# A minibinder against a YbhB/YbcL family protein

The target was a YbhB/YbcL family Raf kinase inhibitor-like protein from an Alphaproteobacteria bacterium.

Target sequence: MRALILGAALAAAATPALAEFKLSSTNVKSGSPMAMAQVLGSCNGQNVSPALTWSGEPAGTQSFALTMVDTDAQNGRGWWHWSVFNIPASVHALAAGAGSEGSKDLPAGAIQGRTDFGFSHYGGPCPPASDHAHHYEITIYALKVQSLPLGETASGAQVGRSLGANTLATAKIVGRYGRSK

Starting minibinder, 72 residues: MKEEFSFGEEIIKELTKEEYKELVKVLKKKFSPKELEELKKIKEDNSKEQEKAAALIFDYGQVLEDFRVKLK

Computed backbone of the complex, before any changes:
Amino acid sequence: MRALILGAALAAAATPALAEFKLSSTNVKSGSPMAMAQVLGSCNGQNVSPALTWSGEPAGTQSFALTMVDTDAQNGRGWWHWSVFNIPASVHALAAGAGSEGSKDLPAGAIQGRTDFGFSHYGGPCPPASDHAHHYEITIYALKVQSLPLGETASGAQVGRSLGANTLATAKIVGRYGRSK
Amino acid sequence: MKEEFSFGEEIIKELTKEEYKELVKVLKKKFSPKELEELKKIKEDNSKEQEKAAALIFDYGQVLEDFRVKLK
Repeated sequence: MRALILGAALAAAATPALAEFKLSSTNVKSGSPMAMAQVLGSCNGQNVSPALTWSGEPAGTQSFALTMVDTDAQNGRGWWHWSVFNIPASVHALAAGAGSEGSKDLPAGAIQGRTDFGFSHYGGPCPPASDHAHHYEITIYALKVQSLPLGETASGAQVGRSLGANTLATAKIVGRYGRSK
Repeated sequence: MKEEFSFGEEIIKELTKEEYKELVKVLKKKFSPKELEELKKIKEDNSKEQEKAAALIFDYGQVLEDFRVKLK
């Protein structure tokens, strides 16, 4: 007697299209050298903060913070080149130059903390000429609070502690820059 | 009375007199007299001077950290 073989319909389980939290830049391609436009002015760069976009933050995100840290500096303790916090949850981009001195392009409510240079705006790469290329880690933080209890004089350490208490997720890209030829 | 440098005060104020003398020897080896005068002139609340000297401030911070680590 013939067995009836019923063709199994391939039920494609609809996998939810969950967006992963991600950060990207038209100015900084992760793993690649950073351009002179982003380099510190005292090192003959233009000190233009990179354009950045992010998406896919977790539910419950109430604000963002963004940092740039030279992770090769200070024997791995890092050098804080840039911090921006209290970025509204409705904001998903920073324009090129938004963090540069004199910029009017920061989102309303966002505050720039004090870099390890002492000023409270973007400071581009300028590692010692005798070193290998340094790694500049650009990180976006999705935060569970609307604001950090910090102002424009907040140090990298103060920002870092406040981020540690409030972060839901991070995403990062890494630029490199070296001066030796 | 370690008042010559406004940058790195958190490290400098923890040094003994003898450690500070050793730091000054290191700084004189690593930086020219002009660079040292520039570092002393920069005030903590003067962002324009900080921007002009940012690469020098970075180098100074590296030297301070290297010094601090070697004391321990």

Every structure and outcome here was a computer prediction, and none was measured in a laboratory.

## The fourth helix and the target's loops

The first design carried E51D/G61D, both in the binder's fourth helix. E51 had rested against target E101, F119 and H121, hydrogen bonding to the histidine, while the backbone of G61 had bonded to target Q74. The prediction suggested poorer binding than for the starting design. No reliable arrangement of the complex emerged. A shorter acid at 51 may have fallen short of H121, or an aspartate may have crowded position 61, but the effects could not be separated.

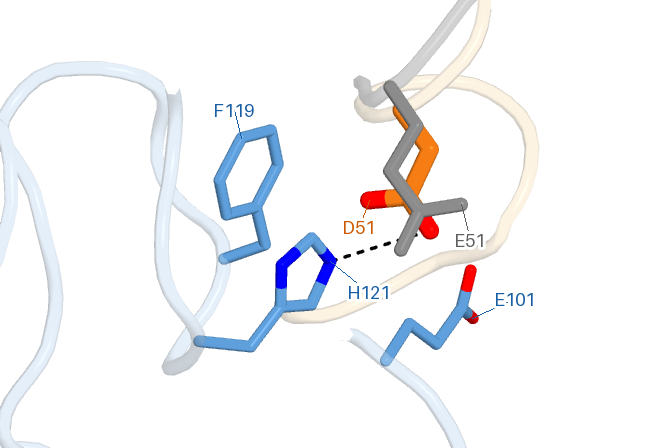
E51D, with the old side chain in gray, the new one in orange, and target E101, F119 and H121 in blue. The close-ups each come from a single predicted structure, whose polar contacts are dashed; some don't hold up in repeat predictions, and the text doesn't count them.

I57V/F58T changed two neighbors in the same helix. I57 had lain against target W79 and F117, and F58 against target A73, W79 and P128. When the pair was modeled, the complex was greatly destabilized relative to the start. The binder could not be placed with confidence, perhaps because shrinking both residues removed too much of the surface covering W79.

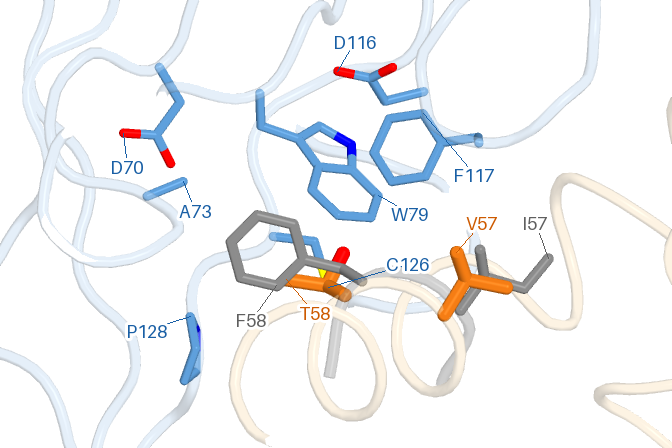
I57V/F58T among target A73, W79, F117 and P128.

A55G/V69W also fell in this helix. A55 had formed a backbone hydrogen bond with target S42, and V69 had only grazed target N75. The substitutions left the predicted hold on the target far looser than at the start. The binder's position became uncertain. Glycine may have made the helix more flexible, and the bulky tryptophan may have carried its own cost.

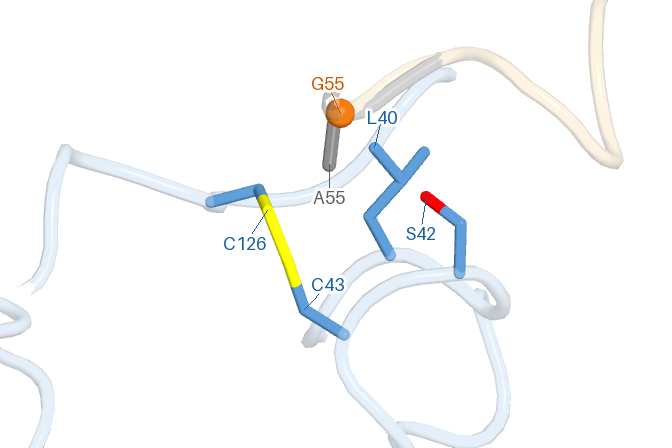
A55G beside target L40, S42, C43 and C126.

F58Q/Q62D replaced the ring that met target A73, W79 and P128, along with a glutamine one turn away that hydrogen bonded to the backbone of target Q74. When these were introduced into the starting design, predicted binding was weakened. There was no dependable structure to show which substitution was responsible, and the starting sequence remained the best design so far.

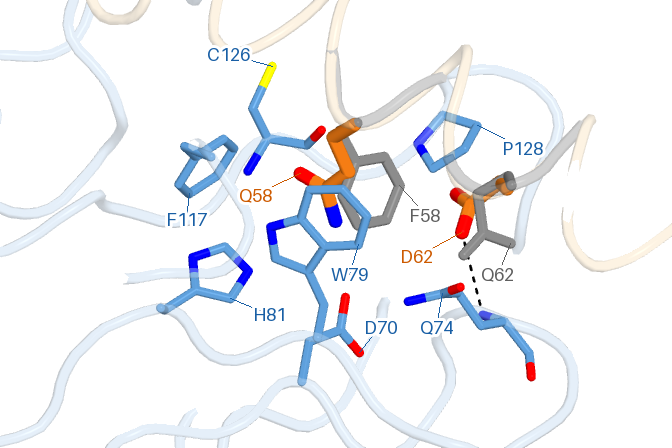
F58Q/Q62D with target Q74, W79, F117 and P128.

## The surface around target W79 and S42

E49A/G61A placed two alanines in the fourth helix. E49 had made no lasting contact with the target, and G61 had offered only its backbone bond to target Q74. Given this pair, binding was expected to improve, and it became the best design so far. A61 kept the backbone bond and added packing against target W79, whereas A49 stayed out of contact. A salt bridge from binder E44 to target R114 disappeared. The new methyl group against the tryptophan was a plausible source of the gain, as was alanine's preference for helices, although E49A may have contributed.

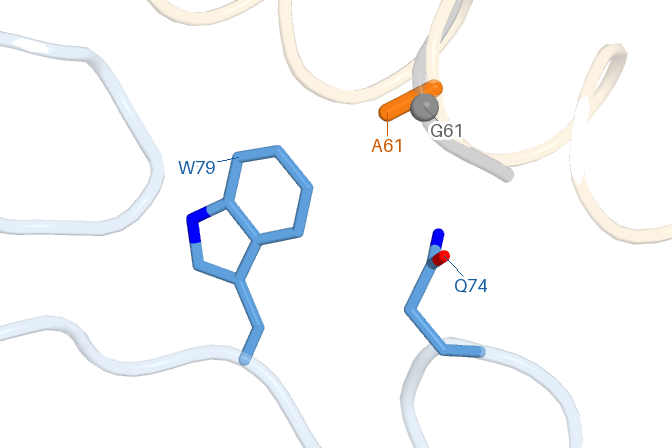
G61A next to target Q74 and W79.

With E49A/G61A carried forward, F58Q was tried alone, again removing the ring from target A73, W79 and P128. Its predicted affinity came out about even with the best design so far, and it was not kept. Q58 lay against target W79 and F117. Elsewhere, binder A55 settled against target S42, binder Q62 reached target P128, and binder D59 formed a salt bridge with target R179. These additions may have compensated for the missing ring.

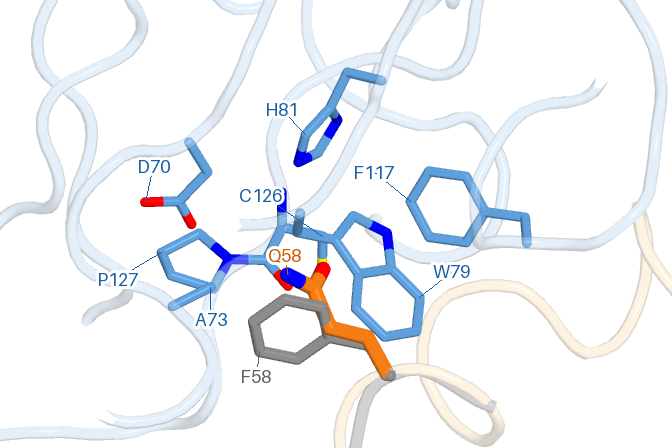
F58Q surrounded by target A73, W79, F117 and P127.

Q50H/A61T altered two sites three helical turns apart. Q50 had touched target G118 and hydrogen bonded to the backbone of target F119, while A61 had met target Q74 and W79. The calculation suggested much poorer binding than for the best design so far. It gave no trustworthy placement of the binder. Histidine might have missed the backbone bond, and branched threonine might have fitted badly at 61.

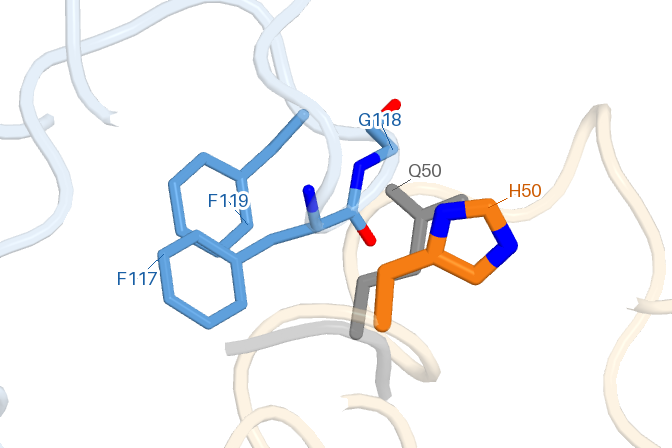
Q50H beside target F117, G118 and F119.

A55G was next made by itself, at the residue whose backbone bonded to target S42. The modeled complex was less stable than that of the best design so far. G55 only brushed S42, and the hydrogen bond was gone. Even a backbone contact can depend on the side chain, and here alanine probably steadied the helix in a shape that supported the bond.

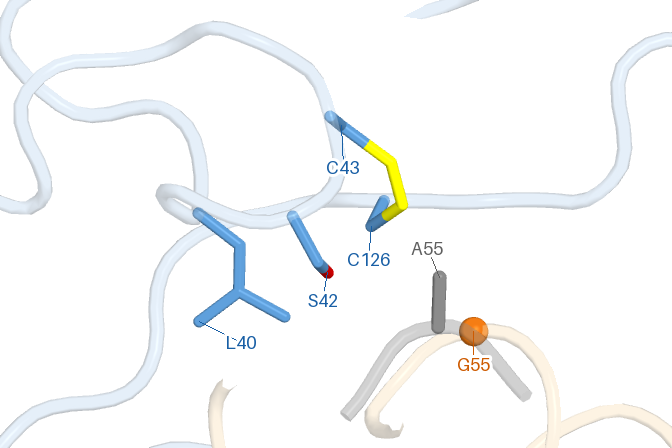
A55G with target S42 and the nearby L40, C43 and C126.

A61Q put a longer, polar side chain where alanine had bonded to target Q74 and leaned on target W79. It left the computed hold much looser than in the best design so far. No convincing bound structure was found. Together with the designs containing aspartate or threonine here, this suggested that position 61 had room for little more than a methyl group.

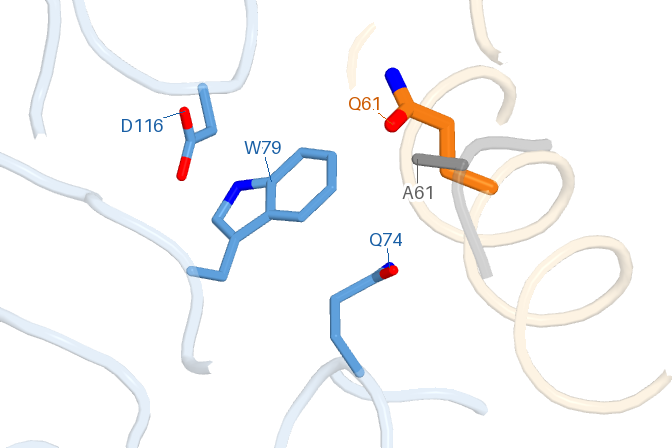
A61Q with target Q74, W79 and D116.

## The target loops bearing Q74 and F117

Q62E exchanged an amide for an acid of similar size, at the residue that hydrogen bonded to the backbone of target Q74. When it was introduced into the best design so far, predicted binding improved, and it was carried forward. E62 retained that bond, added another to Q74 and packed against target A73. Binder F58 also reached target P127, and binder E65 gained packing and a hydrogen bond with target N75. A carboxylate accepts hydrogen bonds through both oxygens, which may have suited this loop well enough to outweigh the nearby negative charge of target D131.

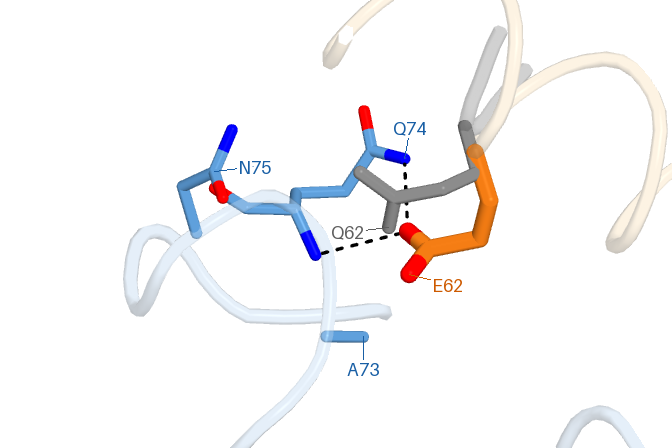
Q62E against target A73, Q74 and N75.

Q50L removed the amide from the residue that touched target G118 and bonded to the backbone of target F119. Given this substitution, binding was expected to be greatly diminished relative to the best design so far. L50 still touched G118, but its side chain could not hydrogen bond. Farther along, binder E62 lost its added bond to target Q74, and binder E65 its bond to target N75. Q50 therefore seemed to act as a polar anchor that helped align the whole helix.

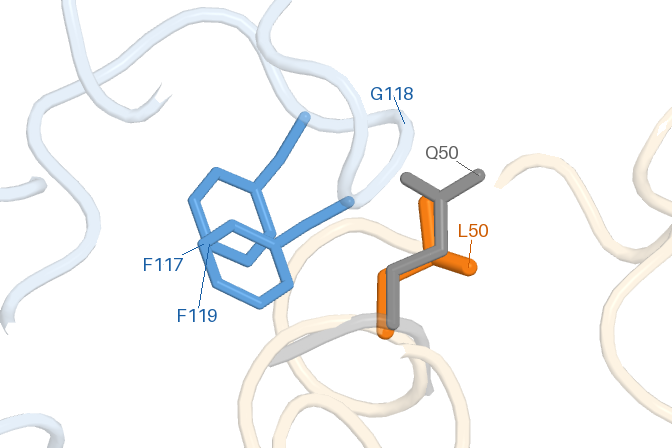
Q50L alongside target F117, G118 and F119.

A54W put the largest side chain where a helical alanine had nestled against target L40 and F117. Its predicted affinity came out far behind that of the best design so far. The binder no longer had a well-defined position. Alanine probably already filled the available space, so that tryptophan held the helix away despite the hydrophobic surroundings.

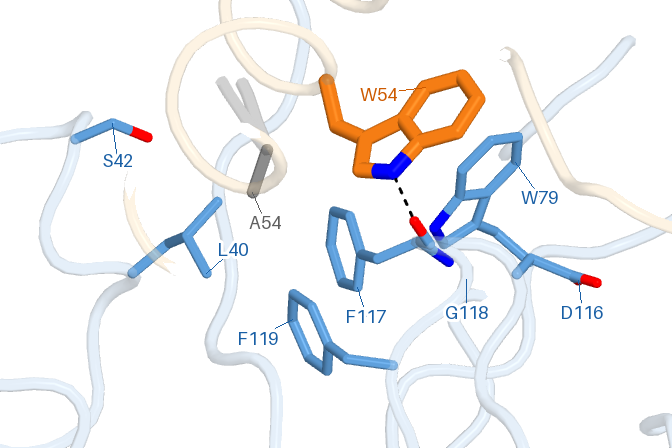
A54W among target L40, S42, W79 and F117.

F7V/Y60F changed a binder loop residue that had contacted target F117 and a fourth-helix tyrosine with no persistent target contact. The prediction suggested better binding, and both substitutions joined the best design so far. Neither V7 nor F60 touched the target steadily, so the contacts did not explain the gain. An effect on the binder's own packing was possible, but neither substitution was tried alone.

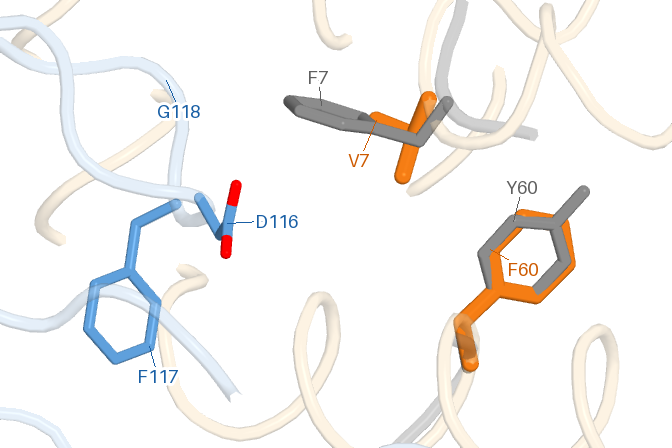
F7V/Y60F with target D116, F117 and G118.

## Target A73 and the nearby prolines

F58V shortened the binder side chain that by then spanned target A73, W79, P127 and P128. When it was modeled, the complex was strongly destabilized compared with the best design so far. V58 touched target W79 and F117 but reached neither proline nor A73. Binder E62 also lost its packing on A73, although binder A55 gained packing on target S42. Because glutamine had been tolerated in an earlier background, loss of the ring was probably only part of the cause. Valine's short, branched shape may have suited the helix poorly, or the ring may have mattered more once E62 was present.

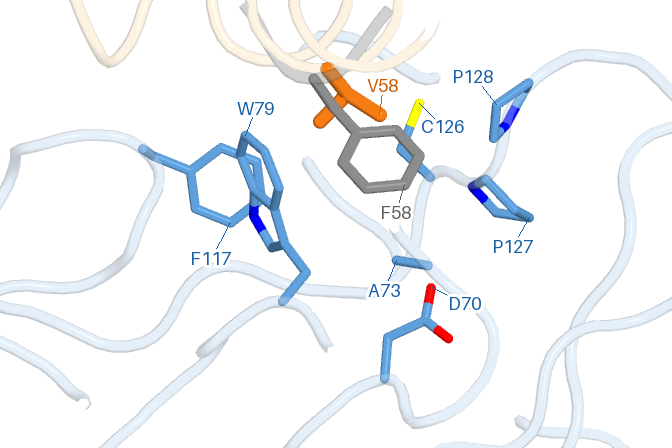
F58V with target A73, W79, F117, P127 and P128.

F58M/D66T replaced the same ring with a flexible chain and changed a helical aspartate that only skimmed target N75. The pair left the predicted hold far looser than in the best design so far. M58 met target W79 and F117, as valine had, and T66 made no steady contact. Binder E62 lost its packing on target A73 and a hydrogen bond to target Q74. Hydrophobicity alone seemed insufficient to replace phenylalanine here, though D66T could have shared the blame.

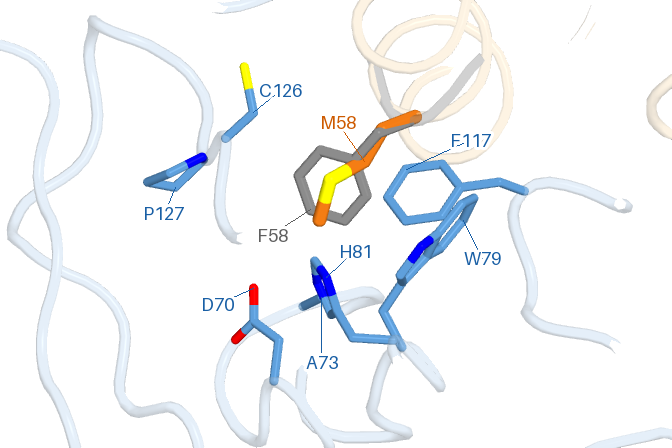
F58M amid target A73, W79, F117 and P127.

## Polar contacts near target Q74, H121 and R77

E62Y replaced the glutamate that packed on target A73 and hydrogen bonded to target Q74, close to target D131. When it was introduced into the best design so far, predicted binding was severely weakened. Y62 simply lay against Q74, without the hydrogen bonds. Those bonds were apparently worth more than any relief from repulsion by D131.

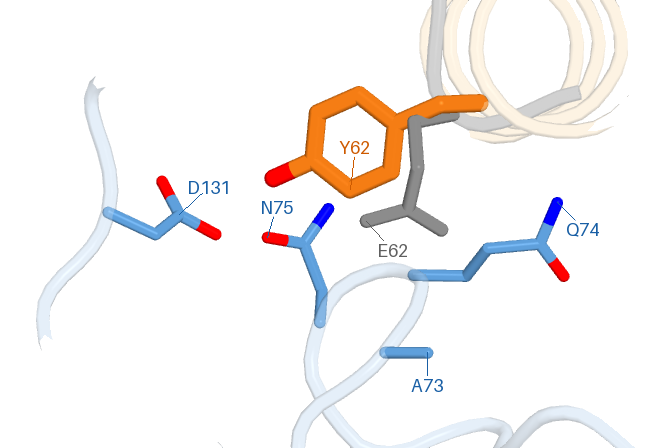
E62Y near target A73, Q74, N75 and D131.

E51A/E62D trimmed two glutamates. E51 had packed on target F119 and H121 and bonded to the histidine, near the like charge of target E101, while E62 had engaged target A73 and Q74. Binding was expected to be diminished relative to the best design so far. A51 kept only the F119 contact, and D62 scarcely reached target Q74 and P128. Binder S47 and A54 gained contact with F119. Lost hydrogen bonds at either site could have explained the decline, and at 62 the same charge on a shorter chain did not preserve them.

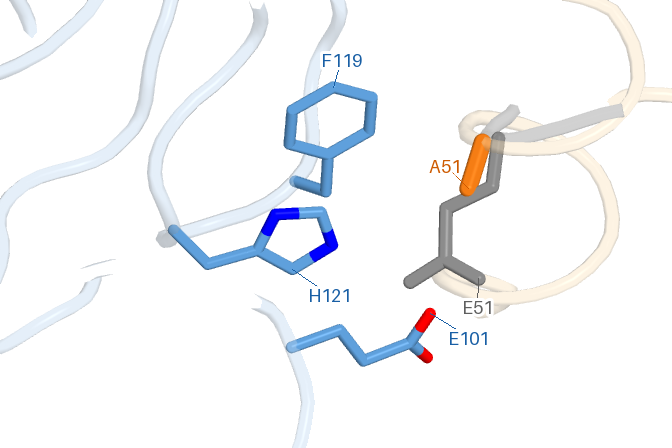
E51A facing target E101, F119 and H121.

E65D/R68A lay toward the helix's C-terminal end. E65 had packed on target Q74 and N75, hydrogen bonded to N75 and formed a salt bridge with target R77, while binder R68 had held a positive charge near that same arginine. Predicted affinity came out about even with the best design so far, and the pair was not kept. D65 preserved the hydrogen bond and salt bridge but lost the N75 packing, and A68 had no steady contact. Binder D66 gained a bond to N75, and binder A54 touched target F119. Small gains and losses may have canceled.

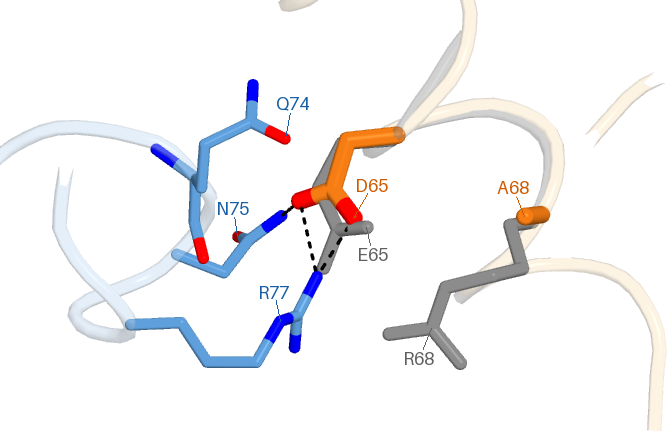
E65D/R68A with target Q74, N75 and R77.

## The whole interface

The best design overall combined F7V/E49A/Y60F/G61A/Q62E. It was predicted to bind far better than the start, with a confidently modeled interface.

Final sequence: MKEEFSVGEEIIKELTKEEYKELVKVLKKKFSPKELEELKKIKEDNSKAQEKAAALIFDFAEVLEDFRVKLK

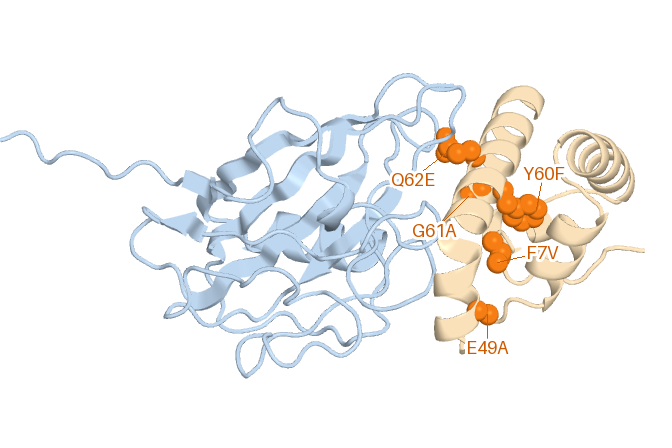
The final complex, with the target in pale blue, the binder in pale orange and the side chains that differ from the start as orange spheres.

The predictions favored a binder whose fourth helix presented a closely fitted nonpolar center. Alanine suited position 54 against target L40 and F117, position 55 beside target S42, and position 61 against target W79. Binder I57 and F58 also covered W79. Phenylalanine was the safest choice at 58, where it reached target A73, P127 and P128, although glutamine matched it in one earlier background.

Around that center, the predictions favored polar side chains long enough to hydrogen bond: glutamine at 50 for the backbone of target F119, glutamate at 62 for target Q74 and, less certainly, glutamate at 51 for target H121. Either acid at 65 could pair with target R77. In the final model, binder E44 and K48 also formed salt bridges with target R114 and E101, respectively, though neither position was varied.

The predictions argued against large residues at 54 or 61, glycine at 55, valine and possibly methionine at 58, and any substitution that gave up the hydrogen bonds at 50 or 62, even one that removed a like charge.